# Side-chain requirements of a minibinder against UPF0102 protein EPN26_11435

The starting design was a helical minibinder of 86 residues that lay against a helix of its target, the bacterial UPF0102 protein EPN26_11435. No binding was measured: every structure and outcome described here is a prediction.

Target sequence: MKTAKVGYIAEEAAVWILRLKGWRILERRFVTGRGSGAGEVDIIARRGRLVAFIEVKARADRDQAAEAIRPRQQERINRAAEAYLARHPELAALDVRFDAVLVGRAGSVSHVEDAWRA

Starting binder: MVERFARYLRAGDYAKAALVAVSMQVSVADDEDLKKEAGEQLARVLIEVGLKNPEVFLGAPEDYEEFFGMSPEEFRRLQDRVRRAQ

Structure prediction before any mutation:
């Protein structure tokens, strides 16, 4: 069976890696707002006093290097983080971080901590 | 495949361990009996490794229900069996 989109397999691998590293998954595929002003993030997770907003990037493109998340995508994730934190005051005292998980075609996976700052 | 999962997990290569686990789960996605068996095999390894390597996270049984397709009670019973077999 070959139904897996690169994104589906990549997200499942990211969840596995995070849980094996001691993260508790708080939310997946969180979306807020509408249109071009929407916020979205693939995974929200917590480990101790740290909450991370995590984008999963599948490197299906042949020549893509290990890549920064583009500024427009960072803005969407920052908006999602702001909205999520506003709705969850119990997280207000925690440190906030933005990470990326990069998944390549050959099954390589990299968890890039602190990939950008809001 | 479960042996590779255990080997990578013990080595702290969580990226490769994760990919083996996902590959196992995908390979049995269409068979409920094989899904249950694969979940139990992965769970047993995680527990065994965690008992001997404190740095490996062993969350609450509730954290594993979706992960292994195993109720919190089933996971707790497996933890007890593995602990006693040590």

The interface centred on the target's Trp16. Around this ring the binder placed Phe5 from helix 1, Ala18, Ala21, Val22 and Gln25 from helix 2, and Phe67 and Phe68 from helix 4, with Gln25 also supplying a hydrogen bond. Binder Leu9 and Tyr14 covered target Leu20, a helical turn further on, while binder Leu19 reached Gly107 and Val109 on a target strand. In the binder's loop before helix 4, Phe57 rested on target Gly22 and Asp63 formed a salt bridge with target Arg24.

Each trial introduced mutations into the best binder so far, called the parent, and was compared with it. Mutations were carried forward only when the variant outranked its parent.

## The interface rim and the binder's loop

Trial 1 combined Y14L/E66Y. Tyr14, in helix 2, lay against target Leu20 and Lys21, whereas Glu66, in helix 4, only grazed target Arg28. The variant ranked worse and could not be placed reliably on the target. Leucine may have covered less surface than the aromatic ring, or the loss of an acid near arginine may have mattered; the two effects were not separated.

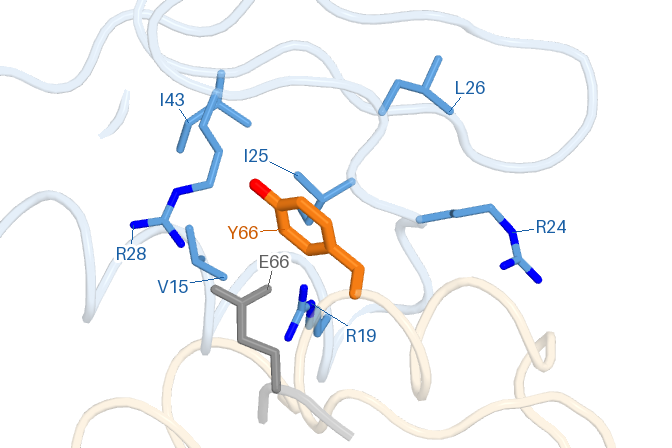
E66Y overlaid on the parent's pose, with the old side chain gray, the new one orange and target residues, including Arg19, Arg24 and Arg28, blue. Here and below, any dashes link polar atoms that lie close in one sampled model; the description keeps to bonds found in a majority of the models.

Trial 2 made A60G at a loop position with no lasting target contact. The modelled interface improved, and the variant became the parent. Gly60 made no lasting contact either, so direct interactions do not explain the gain. Glycine allows backbone conformations that alanine disfavors, which may have helped the loop settle.

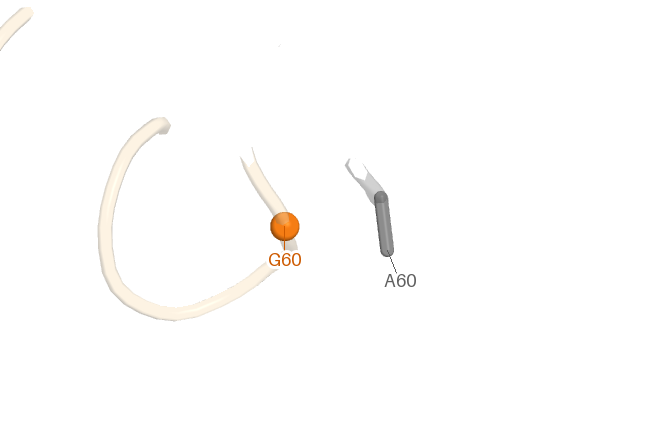
A60G in close-up, with no target residue near enough to be drawn.

In trial 3, V56L lengthened a loop side chain that brushed target Leu20. The ranking was essentially unchanged, and valine was retained. Leu56 did pack against that leucine, suggesting that extra hydrophobic contact at this spot was worth little.

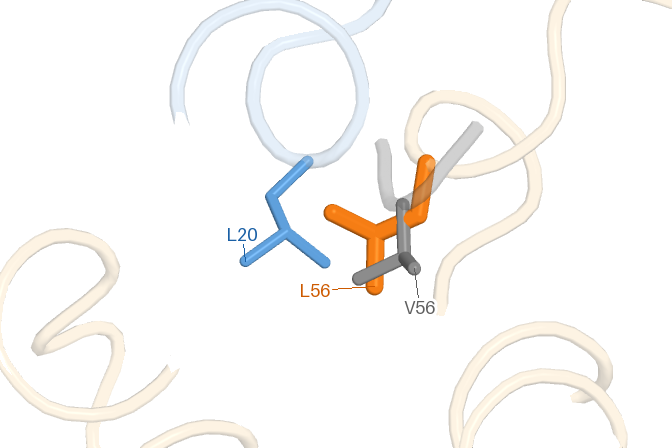
V56L beside target Leu20.

## The surface around target Trp16 and Leu20

Trial 4 introduced A21L/L46Q. Ala21 sat against target Trp16, and Leu46, in helix 3, lightly touched target Leu20. This variant ranked far worse, with no dependable binding pose. Leucine may have crowded the tryptophan, while glutamine put a polar amide in a probably hydrophobic setting; either could have been responsible.

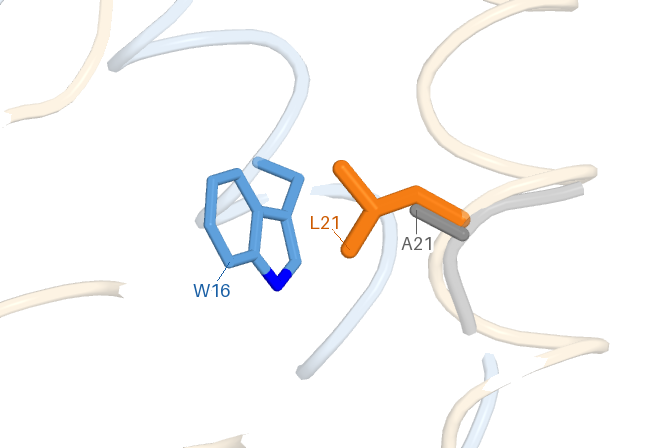
A21L next to target Trp16.

Trial 5, A18F/L19F, placed adjacent aromatic rings on helix 2. Ala18 had contacted target Trp16 and Ile17, and Leu19 had contacted target Gly107 and Val109. The modelled interface deteriorated sharply, leaving the binder's position uncertain. An alanine between closely packed helices usually has little room to grow, so crowding is plausible, although neither mutation was tested alone.

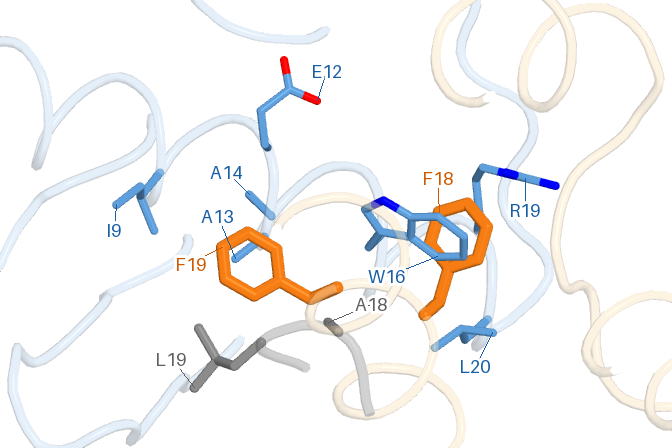
A18F/L19F overlaid on the parent's pose, near target residues including Ile9, Ala13, Trp16 and Leu20.

Y14E/A15I followed in trial 6, altering helix 2 where Tyr14 met target Leu20 and Ala15 met target Val109. The variant was predicted to bind much more weakly, and no credible complex emerged. Glutamate would be a poor cover for a leucine, and the branched isoleucine may not have fitted the space occupied by a methyl group.

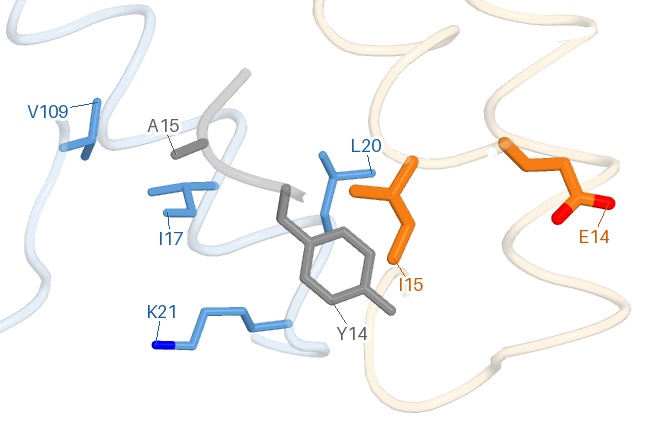
Y14E/A15I on the parent's pose, with target Ile17, Leu20, Lys21 and Val109.

Trial 7 tested A21E alone, exchanging the methyl group against target Trp16 for a longer, charged side chain. It ranked far below the parent and lacked a well-defined pose. Here the effect belonged to a single position, which probably offered neither room for glutamate nor a partner to offset the burial of its charge.

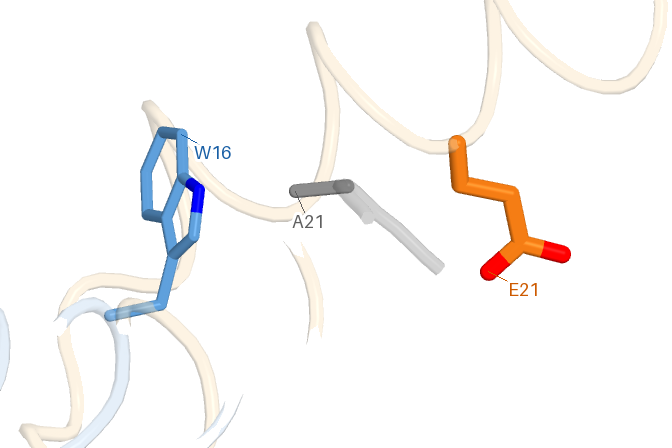
A21E superimposed on the parent's pose beside target Trp16.

In trial 8, L46K replaced the helix 3 leucine that skimmed target Leu20. The modelled interface deteriorated severely, and the binder could not be positioned with confidence. So slight a contact hardly explains the loss. Leu46 may instead have supported the binder's own hydrophobic packing, a role that neither lysine nor the earlier glutamine would fill well.

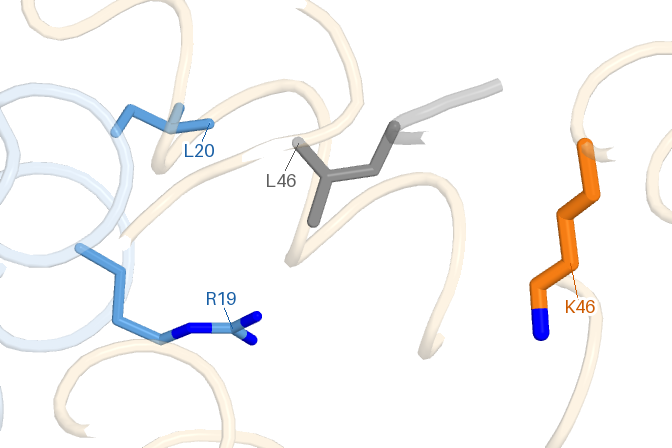
L46K on the parent's pose, near target Arg19 and Leu20.

## Helix 2 between target Val109 and Trp16

Trial 9 paired two conservative mutations, L19I/D63E. Leu19 rested on target Gly107 and Val109, while Asp63 in this parent's loop made only glancing contact with target Arg19. Predicted binding was much weaker, and the pose was unresolved. Isoleucine branches closer to the backbone than leucine and may have fitted the strand poorly, but an effect of the longer acid cannot be excluded.

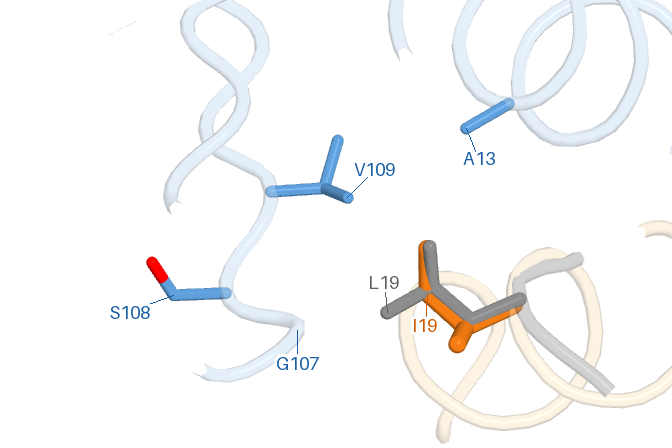
L19I with target Ala13, Gly107, Ser108 and Val109.

Trial 10, A15F/L19F, enlarged two residues that shared target Val109, with Leu19 also touching target Gly107. The variant ranked far worse and gave no trustworthy arrangement of the two chains. The rings may have held helix 2 away from the strand. As before, Phe19 arrived with another bulky replacement, so its own cost remained unknown.

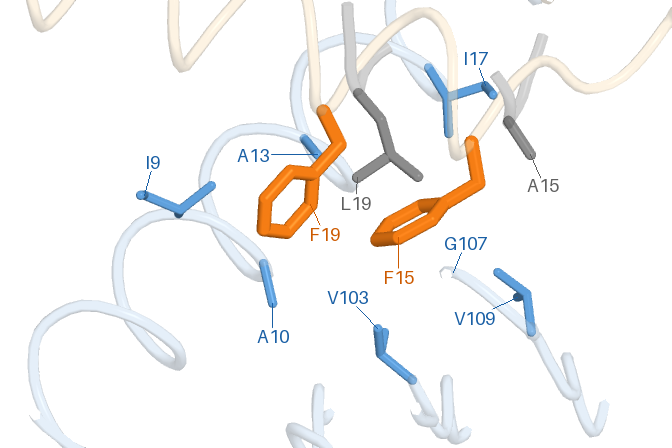
A15F/L19F among target residues including Ala13, Ile17, Gly107 and Val109.

In trial 11, Q25M/V56L changed the glutamine that both packed against and hydrogen-bonded to target Trp16, together with the valine at the edge of target Leu20. The modelled interface deteriorated greatly, and new contacts could not be assigned. Because V56L alone had been neutral, Q25M was the likelier cause. Methionine is similar in length to glutamine but lacks its hydrogen-bonding amide.

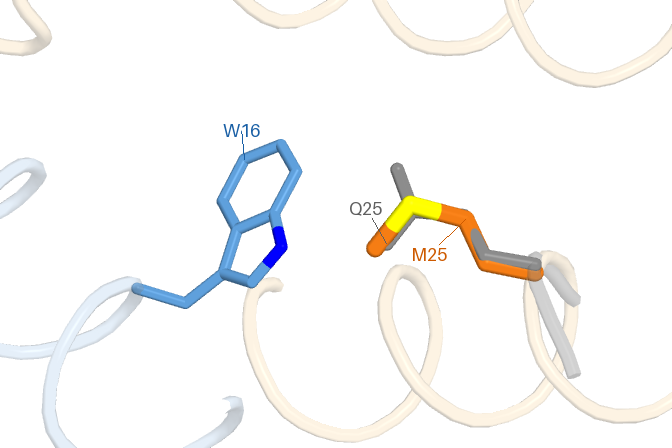
Q25M overlaid on the parent's pose at target Trp16.

Trial 12 made Q25N/L58M, shortening the same partner of target Trp16 and changing a loop leucine that had no persistent target contact. Binding was predicted to be far weaker, with no reliable pose. Asparagine keeps the amide but holds it one carbon closer to the backbone. Together with trial 11, this suggested a need for both glutamine's reach and its polarity, although Met58 may have contributed.

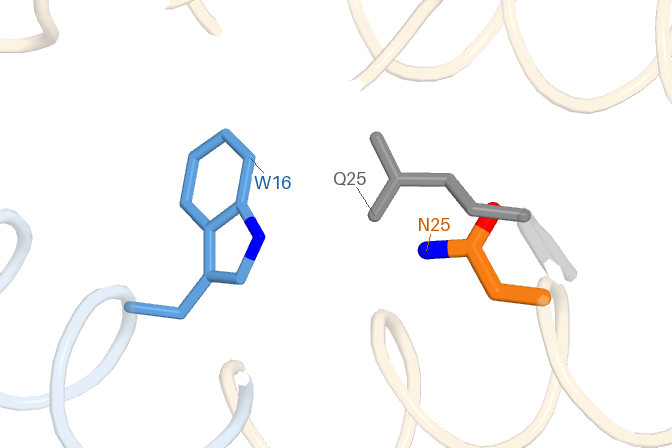
Q25N alongside target Trp16.

A15W, in trial 13, put the largest side chain in place of the alanine against target Val109. The variant ranked far worse, and its placement was uncertain. This single mutation pointed to limited space beside the strand, consistent with the earlier variants carrying isoleucine or phenylalanine here.

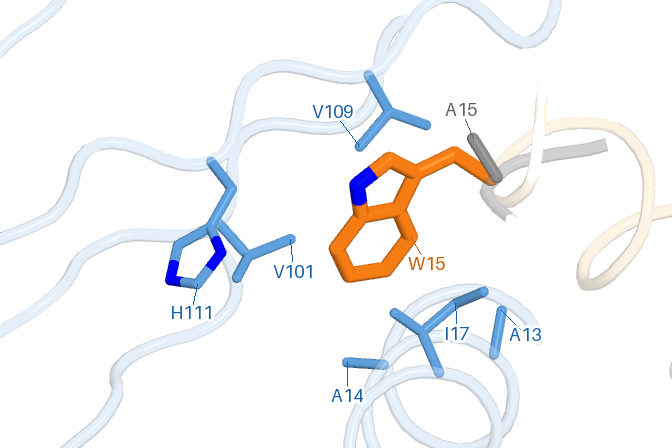
A15W with target residues including Ile17, Val101, Val109 and His111.

Trial 14 combined A15S/K52G, adding a hydroxyl to that same neighbour of target Val109 and removing a loop lysine without a regular target contact. The variant ranked better, and both mutations passed into the parent. Ser15 kept the packing against target Val109 and added a hydrogen bond to its backbone. Elsewhere, binder Asp63 gained a salt bridge to target Arg19, and binder Phe68 lost contact with target Trp16. Serine seemed small enough for the site while satisfying a polar group on the strand, but its contribution was not separated from that of Gly52.

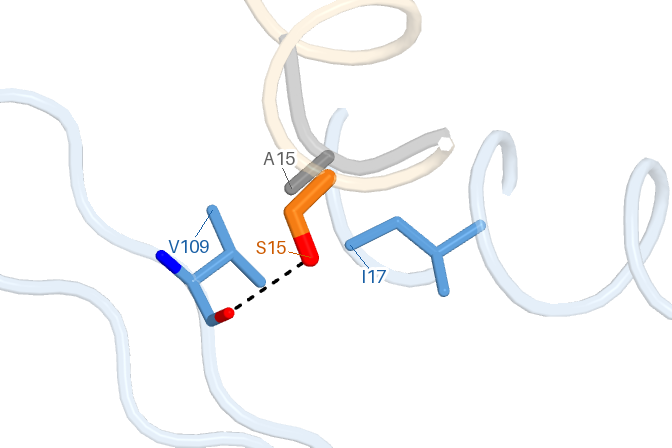
A15S beside target Ile17 and Val109.

Trial 15 applied A21E to the new parent, in which Ala21 still lay against target Trp16. The modelled interface again deteriorated sharply, without a convincing pose. The intervening mutations had apparently made this site no more hospitable to a larger, charged residue.

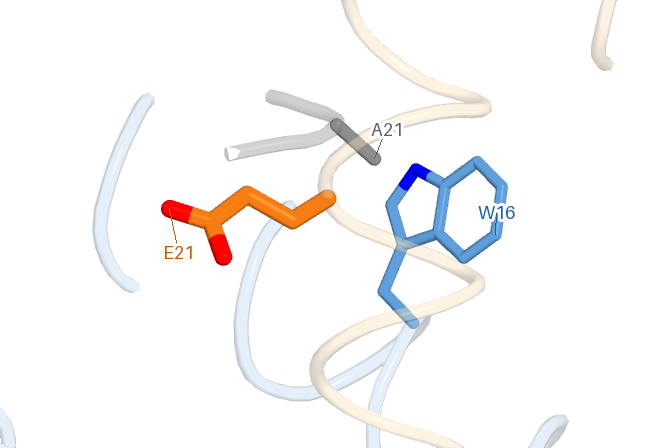
A21E placed on the parent's pose, with target Trp16.

## Outlying positions and the Leu20 patch

Trial 16 introduced A29R/E32D, in helices 2 and 3 respectively, where neither original residue consistently touched the target. The variant was predicted to bind much more tightly and became the parent. Arg29 and Asp32 also lacked steady target contacts, but the interface shifted elsewhere. Binder Gln25 gained hydrogen bonds to target Tyr8 and Glu12 while giving up its packing on target Trp16. Binder Val56 came to rest on target Arg19, which lost its salt bridge to binder Asp63 and its contact with binder Phe67. The benefit was presumably indirect, perhaps arising from altered charge or geometry where the two helices join, and could not be assigned to either mutation.

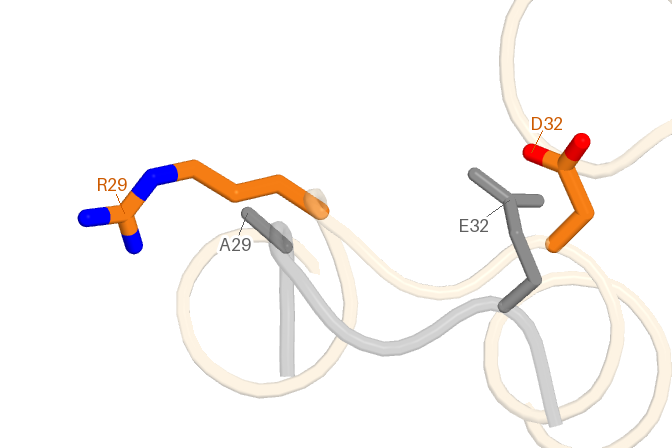
A29R/E32D in close-up, with no target residue within drawing range.

In trial 17, L9Y/A21W put aromatic residues where Leu9 met target Leu20 and Ala21 met target Trp16. It ranked far worse, and no bound arrangement could be trusted. Crowding by Trp21 would agree with the results for leucine and glutamate at that position, although Tyr9 could also have disturbed the packing of helix 1.

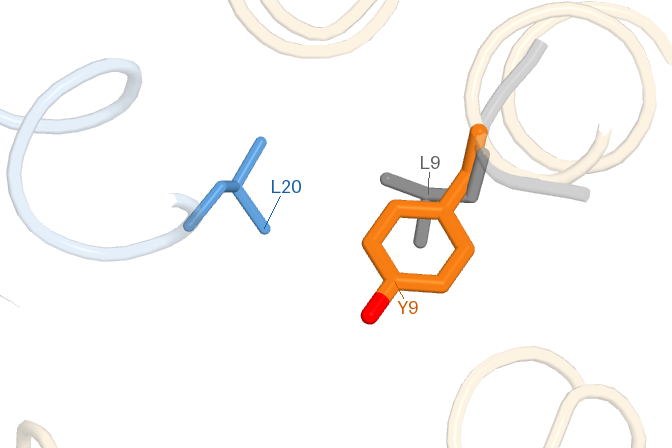
L9Y next to target Leu20.

Trial 18 tested Y14W, enlarging the ring that lay across target Leu20 and Lys21. The modelled interface deteriorated markedly, and the parent was retained. Trp14 kept both contacts, and the backbone of binder Gly59 gained a hydrogen bond to target Arg24. However, binder Gln25 lost its bonds to target Tyr8 and Glu12, and binder Val56 no longer packed against target Trp23. The larger ring may have shifted the binder enough to break distant interactions while preserving local ones.

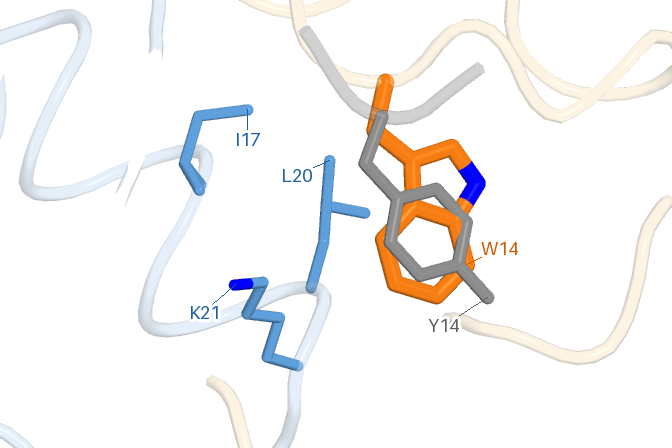
Y14W with target Ile17, Leu20 and Lys21.

## The interface as a whole

The best design came from trial 16 and carried A15S/A29R/E32D/K52G/A60G. It ranked far better than the starting design, and its interface was predicted with confidence.

Final binder: MVERFARYLRAGDYSKAALVAVSMQVSVRDDDDLKKEAGEQLARVLIEVGLGNPEVFLGGPEDYEEFFGMSPEEFRRLQDRVRRAQ

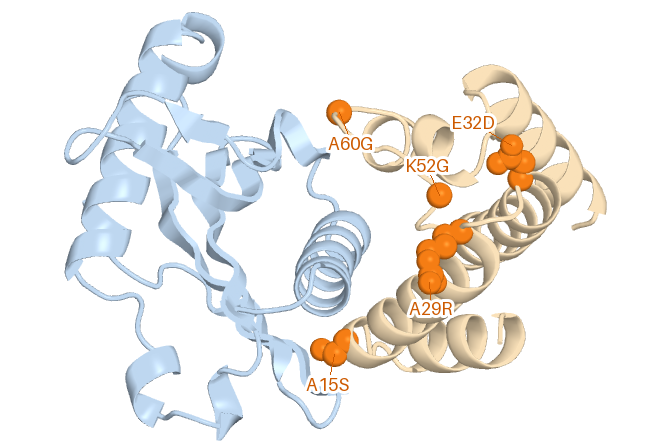
The final complex, with the target pale blue, the binder pale orange and side chains that differ from the start as orange spheres.

Target Trp16 remained central, surrounded by binder Phe5, Ala18, Ala21, Leu42, Leu46, Phe57, Tyr64 and Phe68, while binder Val22 lay against target Ile9, Glu12 and Ala13. In the binder's loop, the Val56 backbone hydrogen-bonded to target Arg19, Pro61 lay along the target strand from Ile25 to Arg28, and Glu55 paired with target Arg24. Binder Glu62 formed salt bridges with target Arg28 and Arg29, although it also approached the like charge of target Glu12. Most of these positions were never mutated, so their importance rests on the model's contacts alone.

The predictions favor a binder that encloses target Trp16 in hydrophobic side chains and keeps the closest-facing positions of helix 2 small: alanine at 21, probably alanine at 18, and serine or alanine at 15. They also favor retaining binder Gln25 for its hydrogen bonds, Tyr14 over target Leu20 and Lys21, and leucine at binder position 46 and, less certainly, at 9 and 19. They disfavor bulk at binder positions 15, 18 and 21, glutamate at 21, lysine at 46 and tryptophan at 14. Of the retained mutations, only A15S steadily touched the target, so the predictions favor preserving this close-fitting face while varying the loop and helix ends around it.